The nanobody covers a surface made mostly of β-strands, with a short stretch of loop alongside, on a DUF3592 domain-containing protein from Bacillota. The sequence shown may be a single domain of that protein.

Target: MKKLQINCTQTTQGRVKQLKSKGQDFPTIITVEYEVDSTFYEIRESIKLKSQPIRKGSITIGQKKVAIMGSSSVGSLVKVNYNPDNPSEAYLADNIGKVNV

Starting nanobody: QVQLVESGGSLVQPGGSLRLSCAASGRTDRIGIMGWFRQAPGKEREFVAAINILLGNTNYADSAKGRFTLSRDNTKNTVYLQMNSLKPDDTAVYYCAATERLDISSSAERYDYWGQGTQVTVSS

Predicted starting complex, target first:
């Protein structure tokens, strides 16, 4: 059980501030701003991906990677779990998976 | 570029109920918080209630707790204020407010967008 998830017991909304990709071989970095008690905080994470098959009828013809958290754009609202005792400690609630890209 | 339009203000007797609506249009995808303020003649505008758009949690002024309920429709573009057990002290112009801010505030200066207001009068 990850220490971050154990300590981040409160949920707030955050806004996507930046999506940064340096190319096909690098993960997309998402920057999210959130507010706790009138103080703004910011976190950065690599968007985690999952494999999704590409099908033509019943036949798999390839694979593509899609974001576990779903599609995001600058300005979008996302869920942020944060530590109420240290609000700078936080993570994106929907960006949880076993594979980073 | 957000427009807010209130409706539902009316004259009601003490103890009555009223439901206010606020419809948002324009760039509504950037709204983080929507809520209600009110202003009685000769008084400052005061916070009534607000709702977090993504999470749905609400915050109420002490004068509204237990009597008023704030909710939103499935599209998240319309909020409703159900007002029960109305008293003469509730007489005011009720204003819908919205902000791109992410946390609920009782301070009117934190809200970027305002409706025209709808009159609620509670009189015997």
């Amino acid at each position: 059980m990850k220490k971050l998830q154990i300590n981040c017991t409160q949920t707030t909304q955050g806004r996507v501030k930046q999506l940064k990709s340096k190319g096909q071989d690098f993960p997309t970095i998402i920057t999210v701003e959130y507010e706790v008690d009138s103080t703004f905080y910011e976190i950065r994470e690599s968007i985690k991906l999952k494999s999704q098959p590409i099908r033509k009828g019943s036949i798999t013809i390839g694979q593509k990677k899609v974001a576990i958290m779903g599609s995001s754009s600058v300005g979008s609202l996302v869920k942020v779990n944060y530590n109420p005792d240290n609000p700078s400690e936080a993570y994106l609630a929907d960006n949880i998976g076993k594979v980073n890209v | 570029q957000v427009q807010l339009v209130e409706s539902g203000g009316s004259l009601v007797q003490p103890g009555g109920s009223l439901r206010l609506s606020c419809a948002a249009s324009g760039r509504t995808d950037r709204i983080g918080i929507m809520g209600w303020f009110r202003q009685a003649p000769g008084k400052e505008r005061e916070f009534v209630a607000a709702i977090n758009i993504l999470l749905g949690n609400t915050n109420y002024a002490d004068s509204a707790k237990g009597r008023f309920t704030l909710s939103r429709d499935n599209t998240k573009n319309t909020v409703y204020l159900q007002m029960n057990s109305l008293k003469p002290d509730d007489t005011a112009v009720y204003y819908c407010a919205a902000t791109e801010r992410l946390d609920i505030s009782s301070s009117a200066e934190r809200y970027d967008y305002w409706g025209q207001g709808t009159q609620v009068t509670v009189s015997s």

Numbering is sequential along each chain and follows no antibody scheme. The covered surface comprises target strand residues T11 to R15, E33 to E35 and G75 to K79, plus loop residues S73 and V74. All structures and changes in binding described here come from computation, and none has been measured. Each variant is built on the parent sequence, meaning the best design so far, and compared with it.

## Variant 1: I31L, G32A, R101T

Together, I31L and G32A in CDR1 and R101T in CDR3 are predicted to destabilize the complex severely. In the parent, I31 grazes target R15 and L77, the G32 backbone hydrogen-bonds to target Q13, and R101 forms a salt bridge with target E35 while resting against F40. The variant has no dependable placement on the target. Threonine cannot keep the salt bridge, but no single replacement can be blamed.

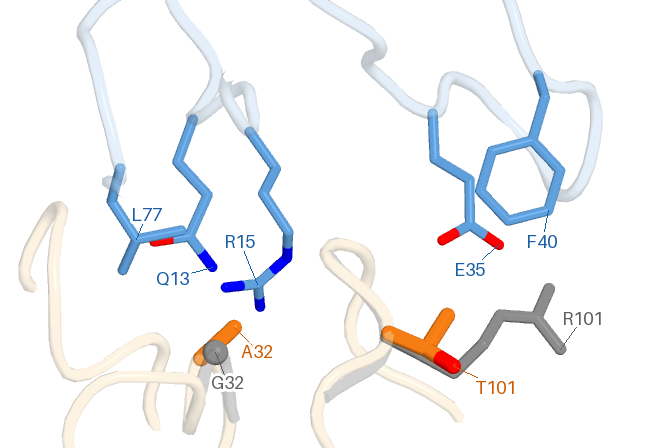
R101T and G32A overlaid on the parent pose near target Q13, R15, E35 and F40, with old side chains gray, new ones orange and target residues blue. Each close-up shows one of several predicted models, with close polar atoms joined by dashes; a bond that most other predictions lack is treated as absent in the text.

## Variant 2: I53V

The CDR2 replacement I53V is computed to be roughly neutral. Isoleucine only brushes target Q13, and the shorter valine makes no lasting contact, so there is probably little to lose. Binder R101 also slips off target F40. The parent keeps I53.

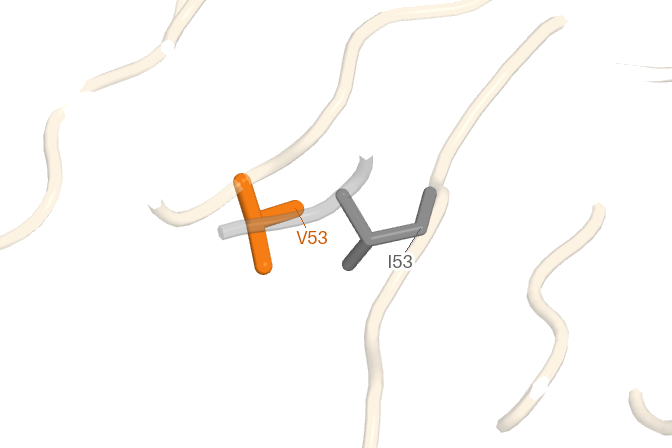
I53V, with no target residue near enough to draw.

## Variant 3: G32D

G32D is computed to be highly unfavorable and is discarded. Glycine lets the CDR1 backbone hydrogen-bond to target Q13, whereas the aspartate variant cannot be positioned reliably. A charged side chain may fit poorly where the chains approach so closely.

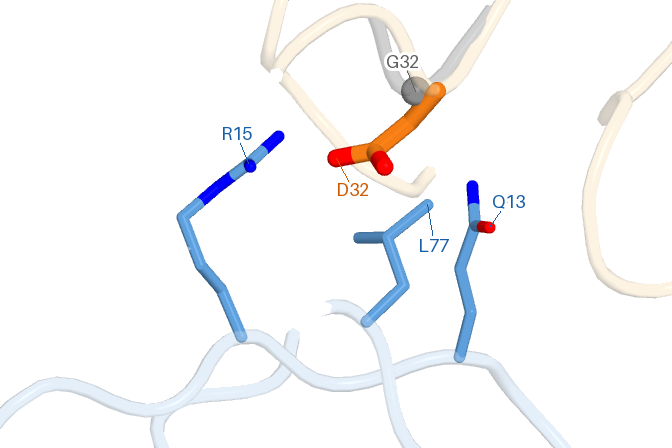
G32D overlaid on the parent pose beside target Q13, R15 and L77.

## Variant 4: R30S

R30S, in CDR1, is predicted to destabilize the complex greatly, so the parent stands. Arginine bonds to target R15 through its backbone while holding a like charge nearby. Serine should remove that repulsion and could keep the bond, yet no convincing bound arrangement emerges. The contacts do not explain this.

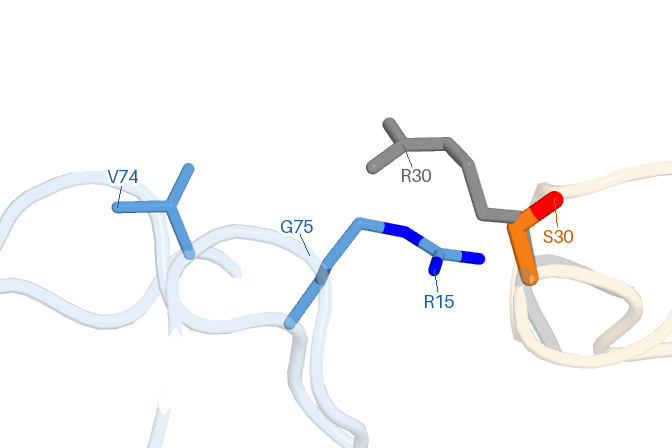
R30S overlaid on the parent pose beside target R15, V74 and G75.

## Variant 5: R110T

The CDR3 replacement R110T is computed to be unfavorable. Arginine forms a salt bridge with target E35 and a hydrogen bond with target S38, and without it the binding geometry becomes uncertain. Short, neutral threonine presumably lacks both the reach and the charge for this acidic site. R110 stays.

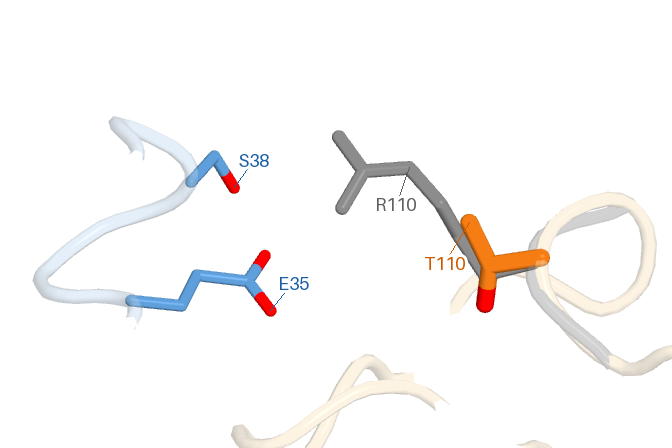
R110T overlaid on the parent pose beside target E35 and S38.

## Variant 6: I53V, L54F, L102F

Combining I53V and L54F in CDR2 with L102F in CDR3 is predicted to destabilize the complex. In the parent, L54 lies against target Q13 and L77 to K79, L102 against target Q13 to R15 and Y34, and both make backbone hydrogen bonds. The rejected variant has no well-defined pose. Since I53V alone changes little, the bulky rings are the likelier cause, singly or together.

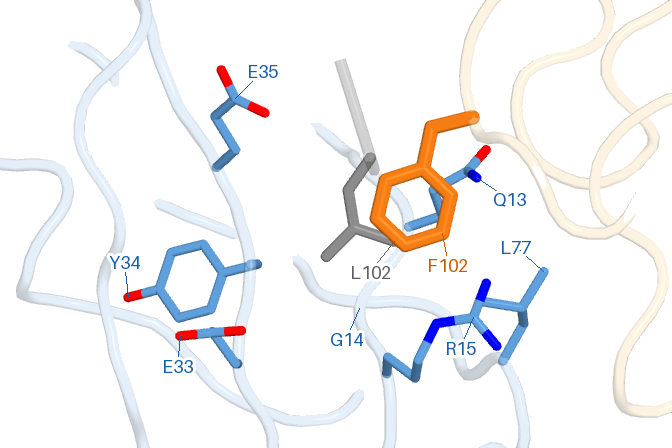
L102F among target Q13, G14, R15, Y34 and E35.

## Variant 7: R30Y

R30Y leaves predicted stability about where it is. Tyrosine keeps the backbone bond to target R15, removes the like charge and leans on target G75, while binder I53 gains contact with target L77. These apparent benefits bring no clear gain, and the parent is retained. Arginine is evidently not essential here, although serine fares badly.

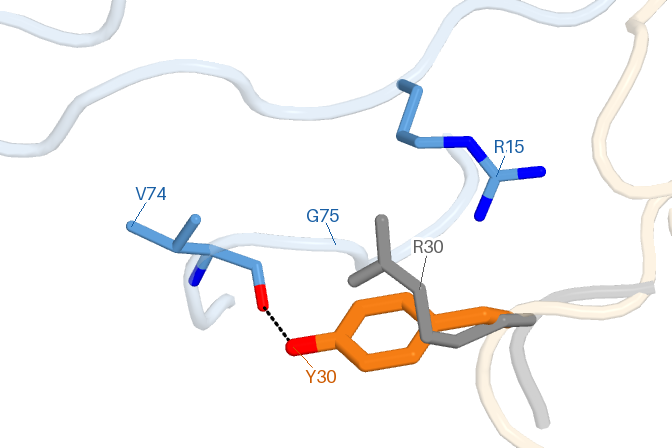
R30Y beside target R15, V74 and G75.

## Variant 8: R30N, I53F, L102M

R30N, I53F and L102M are computed to be very unfavorable as a set. The parent's R30 bonds to target R15, I53 skims target Q13, and L102 nestles between target Q13 to R15 and Y34. With no trustworthy model of the variant complex, the effects cannot be separated, and none of the replacements is kept.

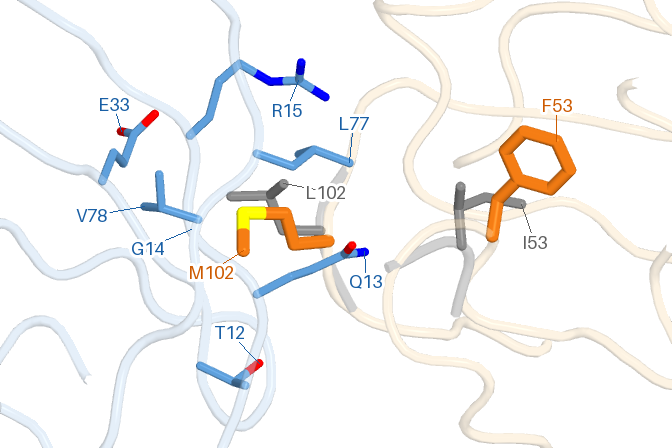
L102M and I53F overlaid on the parent pose near target Q13, G14, R15 and L77.

## Variant 9: G32Y

A large destabilization of the complex is predicted for G32Y. Glycine's backbone bond to target Q13 gives way to an unresolved binding mode. The tyrosine ring probably needs more room than the neighboring target strands leave, and the variant is dropped.

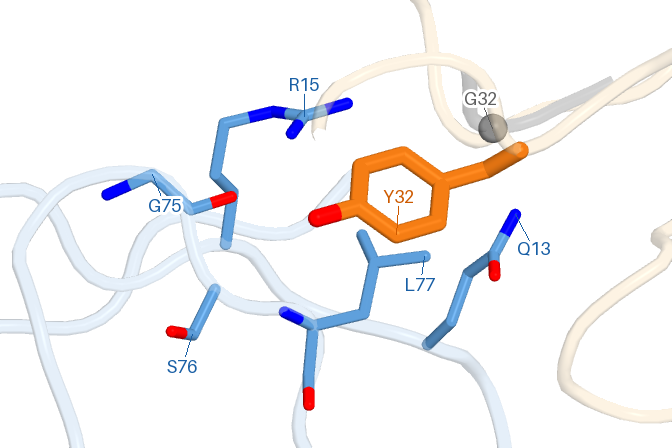
G32Y overlaid on the parent pose beside target Q13, R15 and L77.

## Variant 10: L102F

Alone, L102F is computed to be about neutral, though the nanobody shifts. Phenylalanine touches only target Q13, giving up leucine's wider contacts and its backbone bonds to target Q13 and E35. Binder R30 and G32 lose their backbone bonds, and N52 leaves target Q13. Instead, binder R27 hydrogen-bonds to target S73, and binder D29 to target S76 and the L77 backbone. The new contacts seem to compensate for a ring that fits the original site poorly. The parent is unchanged.

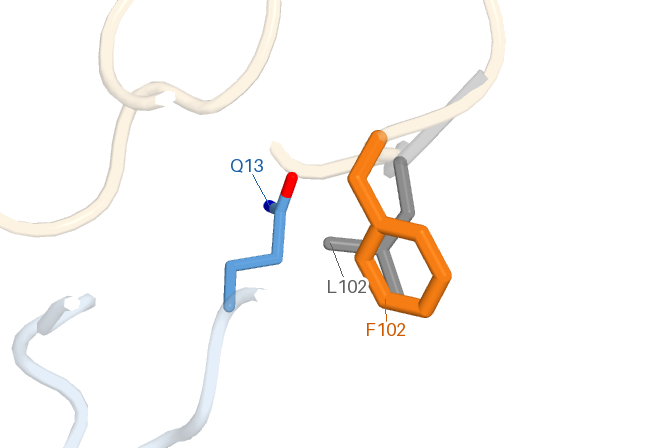
L102F beside target Q13, with the parent overlaid on the new pose.

## Variant 11: G32Q

G32Q is predicted to destabilize the complex sharply and is set aside. The parent's backbone bond to target Q13 again has no reliably modelled counterpart. Acidic, aromatic and neutral polar side chains all fare badly here, which suggests that size is the shared problem.

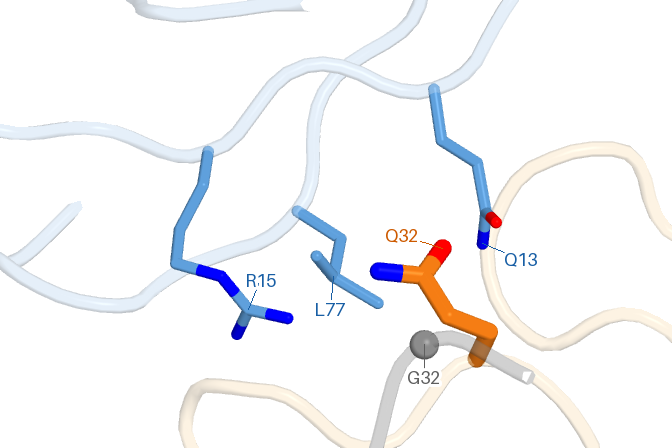
G32Q beside target Q13, R15 and L77.

## Variant 12: D29F

The CDR1 replacement D29F is predicted to stabilize the complex and enters the parent sequence. Aspartate makes only glancing contact with target R15. Phenylalanine lightly touches R15 as well as target V74 and G75, and binder I53 settles against target L77. A nonpolar ring may suit this uncharged patch better than a carboxylate, although such faint contacts only partly explain the gain.

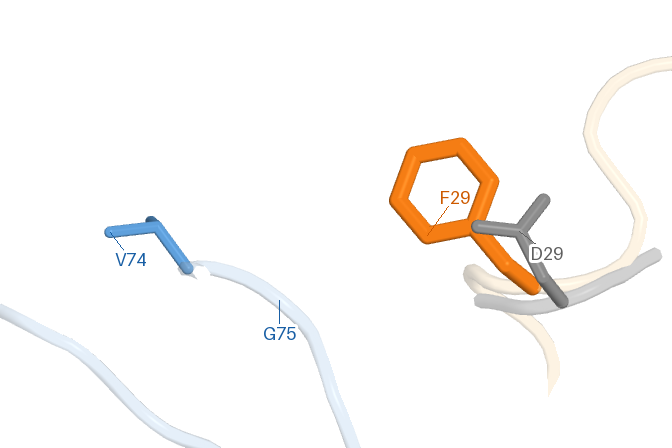
D29F beside target V74 and G75.

## Variant 13: L102F

In the parent that now carries F29, L102F is computed to be strongly unfavorable. Leucine bonds through its backbone to target Q13 and E35 and fits against Q13, R15 and Y34, while the phenylalanine variant finds no secure position. The shifted pose of variant 10 uses hydrogen bonds from binder D29, so losing that aspartate may close off the alternative. L102 remains.

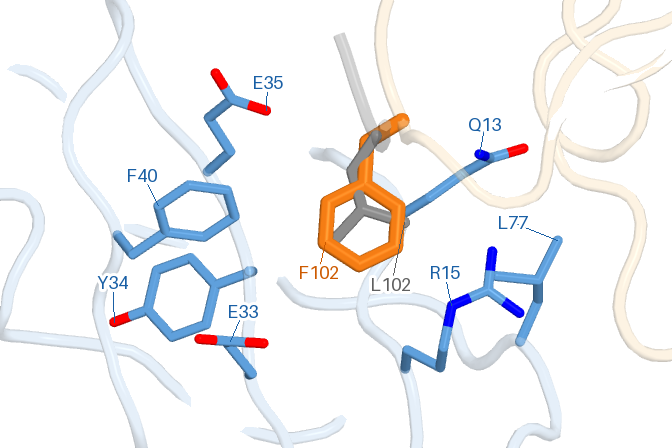
L102F among target Q13, R15, Y34 and E35.

## Variant 14: I53Q, L55R, D103N

I53Q and L55R in CDR2, with D103N in CDR3, are predicted to destabilize the complex substantially. Q53 loosens isoleucine's contact with target L77. R55 stays against target T11 and T12 and bonds to the T11 backbone, but loses leucine's contact with target K79, whose positive charge it shares. N103 removes a like charge near target E35 and hydrogen-bonds to target T12 and the E35 backbone.

Elsewhere, binder R110 loses its salt bridge and L102 its backbone bond, both with target E35. The new polar contacts apparently fail to repay the losses, and the whole set is discarded.

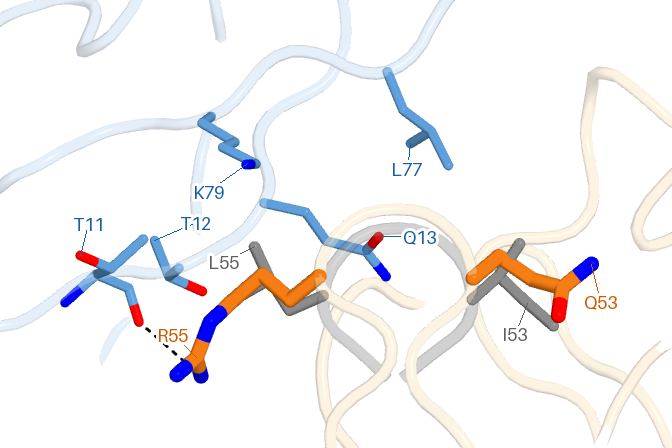
L55R and I53Q beside target T11, T12, Q13, L77 and K79.

## Variant 15: R30G, G32A, N52A

R30G and G32A in CDR1, with N52A in CDR2, are computed to be favorable, and all three join the parent sequence. G30 keeps the backbone bond to target R15. A32 keeps the bond to target Q13 and adds a methyl group against target L77, while A52 touches Q13 more lightly than asparagine does. Binder L55 gains contact with Q13, and D103 a hydrogen bond to target T12. In exchange, I53 leaves L77 and L102 loses its bond to target E35.

Alanine seems small enough for position 32, at least in this setting. However, G32A also appears in the unfavorable variant 1 and is never tested alone, so the credit belongs to the combination.

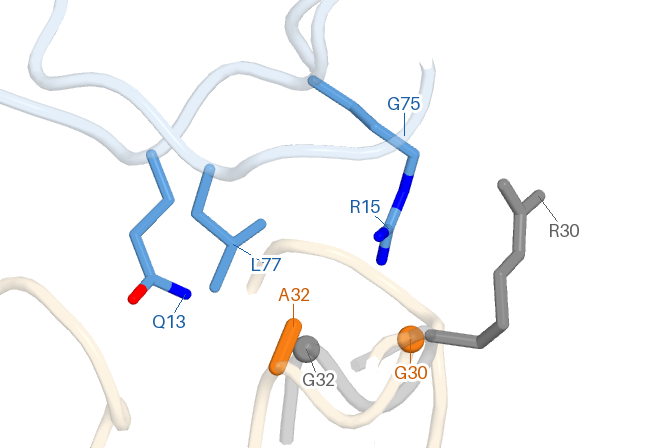
G32A and R30G beside target Q13, R15, G75 and L77.

## Variant 16: F29K, L54F, L102F

The combination F29K, L54F and L102F is computed to be very unfavorable and is not kept. It removes the ring now resting on target G75 and enlarges both leucines that flank target Q13. No credible pose results. Crowding would fit the other L102F variants, but any of these replacements could contribute.

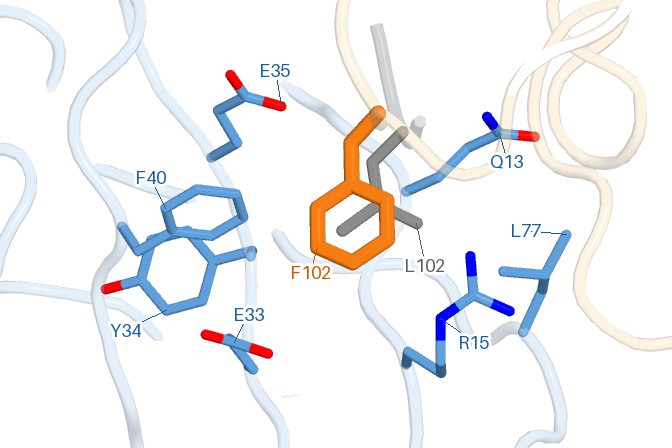
L102F among target Q13, R15, E33, Y34 and E35.

## Variant 17: D103T

D103T is predicted to stabilize the complex and is carried forward. Aspartate hydrogen-bonds to target T12 but holds a negative charge close to target E35. Threonine gives up the T12 bond and hydrogen-bonds to E35, plausibly turning a repulsion into an attraction. D103N also removes the charge, but its companions in variant 14 obscure its own effect.

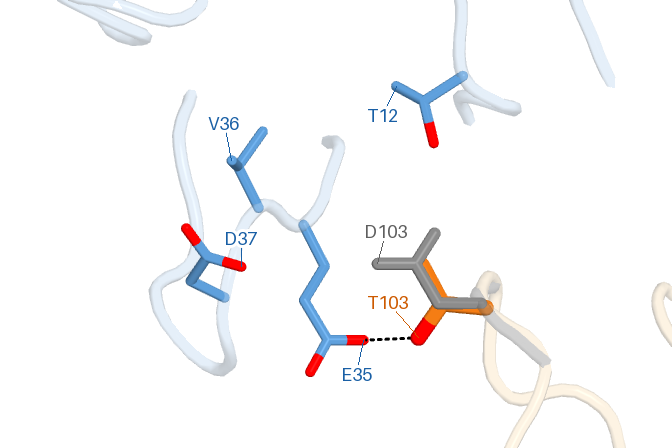
D103T beside target T12, E35, V36 and D37.

## Variant 18: N57T

For N57T, in CDR2, computed stability is essentially unchanged. Neither side chain has a persistent target contact, which likely explains the indifference, although binder A52 gains contact with target Q13. The parent keeps N57.

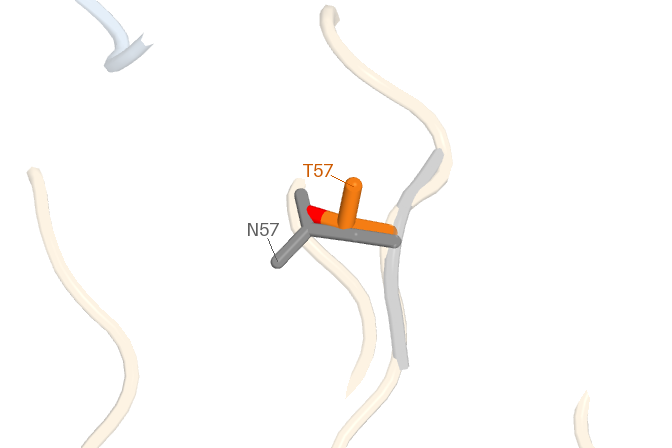
N57T, with no target residue within drawing distance.

## Variant 19: L102I

L102I is predicted to destabilize the complex. Isoleucine keeps the backbone bond to target Q13 and the contacts with R15 and Y34, but trades close contact with Q13 and G14 for E35. Binder A52 gains contact with target Q13, and T103 with target E35. Branching nearer the backbone probably matches this site less well, and leucine stays.

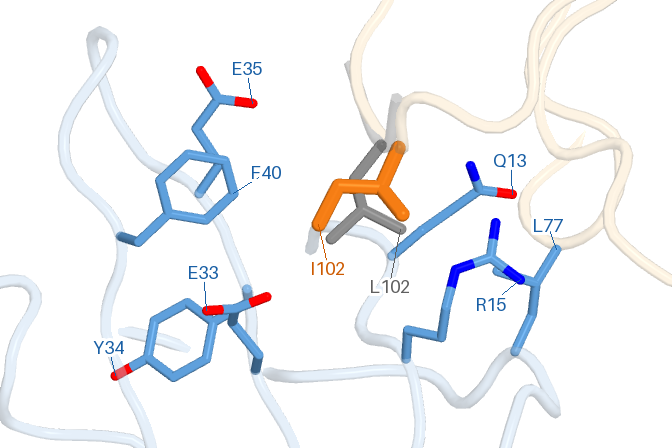
L102I among target Q13, R15, Y34 and E35.

## What the target wants

The best design is variant 17, which carries D29F, R30G, G32A, N52A and D103T. It is predicted to bind far better than the starting nanobody, and its interface is modelled with moderate confidence.

Final nanobody: QVQLVESGGSLVQPGGSLRLSCAASGRTFGIAIMGWFRQAPGKEREFVAAIAILLGNTNYADSAKGRFTLSRDNTKNTVYLQMNSLKPDDTAVYYCAATERLTISSSAERYDYWGQGTQVTVSS

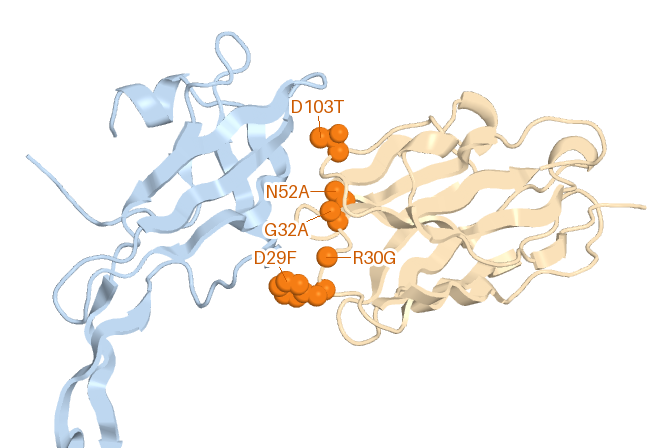
The final complex, with the target pale blue, the binder pale orange and side chains that differ from the start as orange spheres.

The predictions favor a binder that brings its backbone close to the target strand carrying Q13 and R15. Binder A32, I53, L54, L55 and L102 all make backbone hydrogen bonds to target Q13, and binder G30 and E100 do so to target R15. Position 32 suits a very small residue, with alanine accepted alongside G30 and A52. Position 30 follows no simple size rule.

Nonpolar side chains surround these bonds. Binder F29 covers target G75 and S76, L54 covers target L77 to K79, and L55 covers target T11 to Q13 and K79, though replacements of these two leucines are tested only in combinations. Leucine is the preferred residue at binder position 102, against target Q13 to R15 and Y34. Around target E35, the predictions favor a long positive side chain at binder position 110 and a neutral hydrogen-bonding one, threonine, at 103.

They disfavor side chains larger than alanine at 32, serine at 30, isoleucine at 102, phenylalanine at 102 once F29 is present, an acid at 103 and loss of the R110 salt bridge.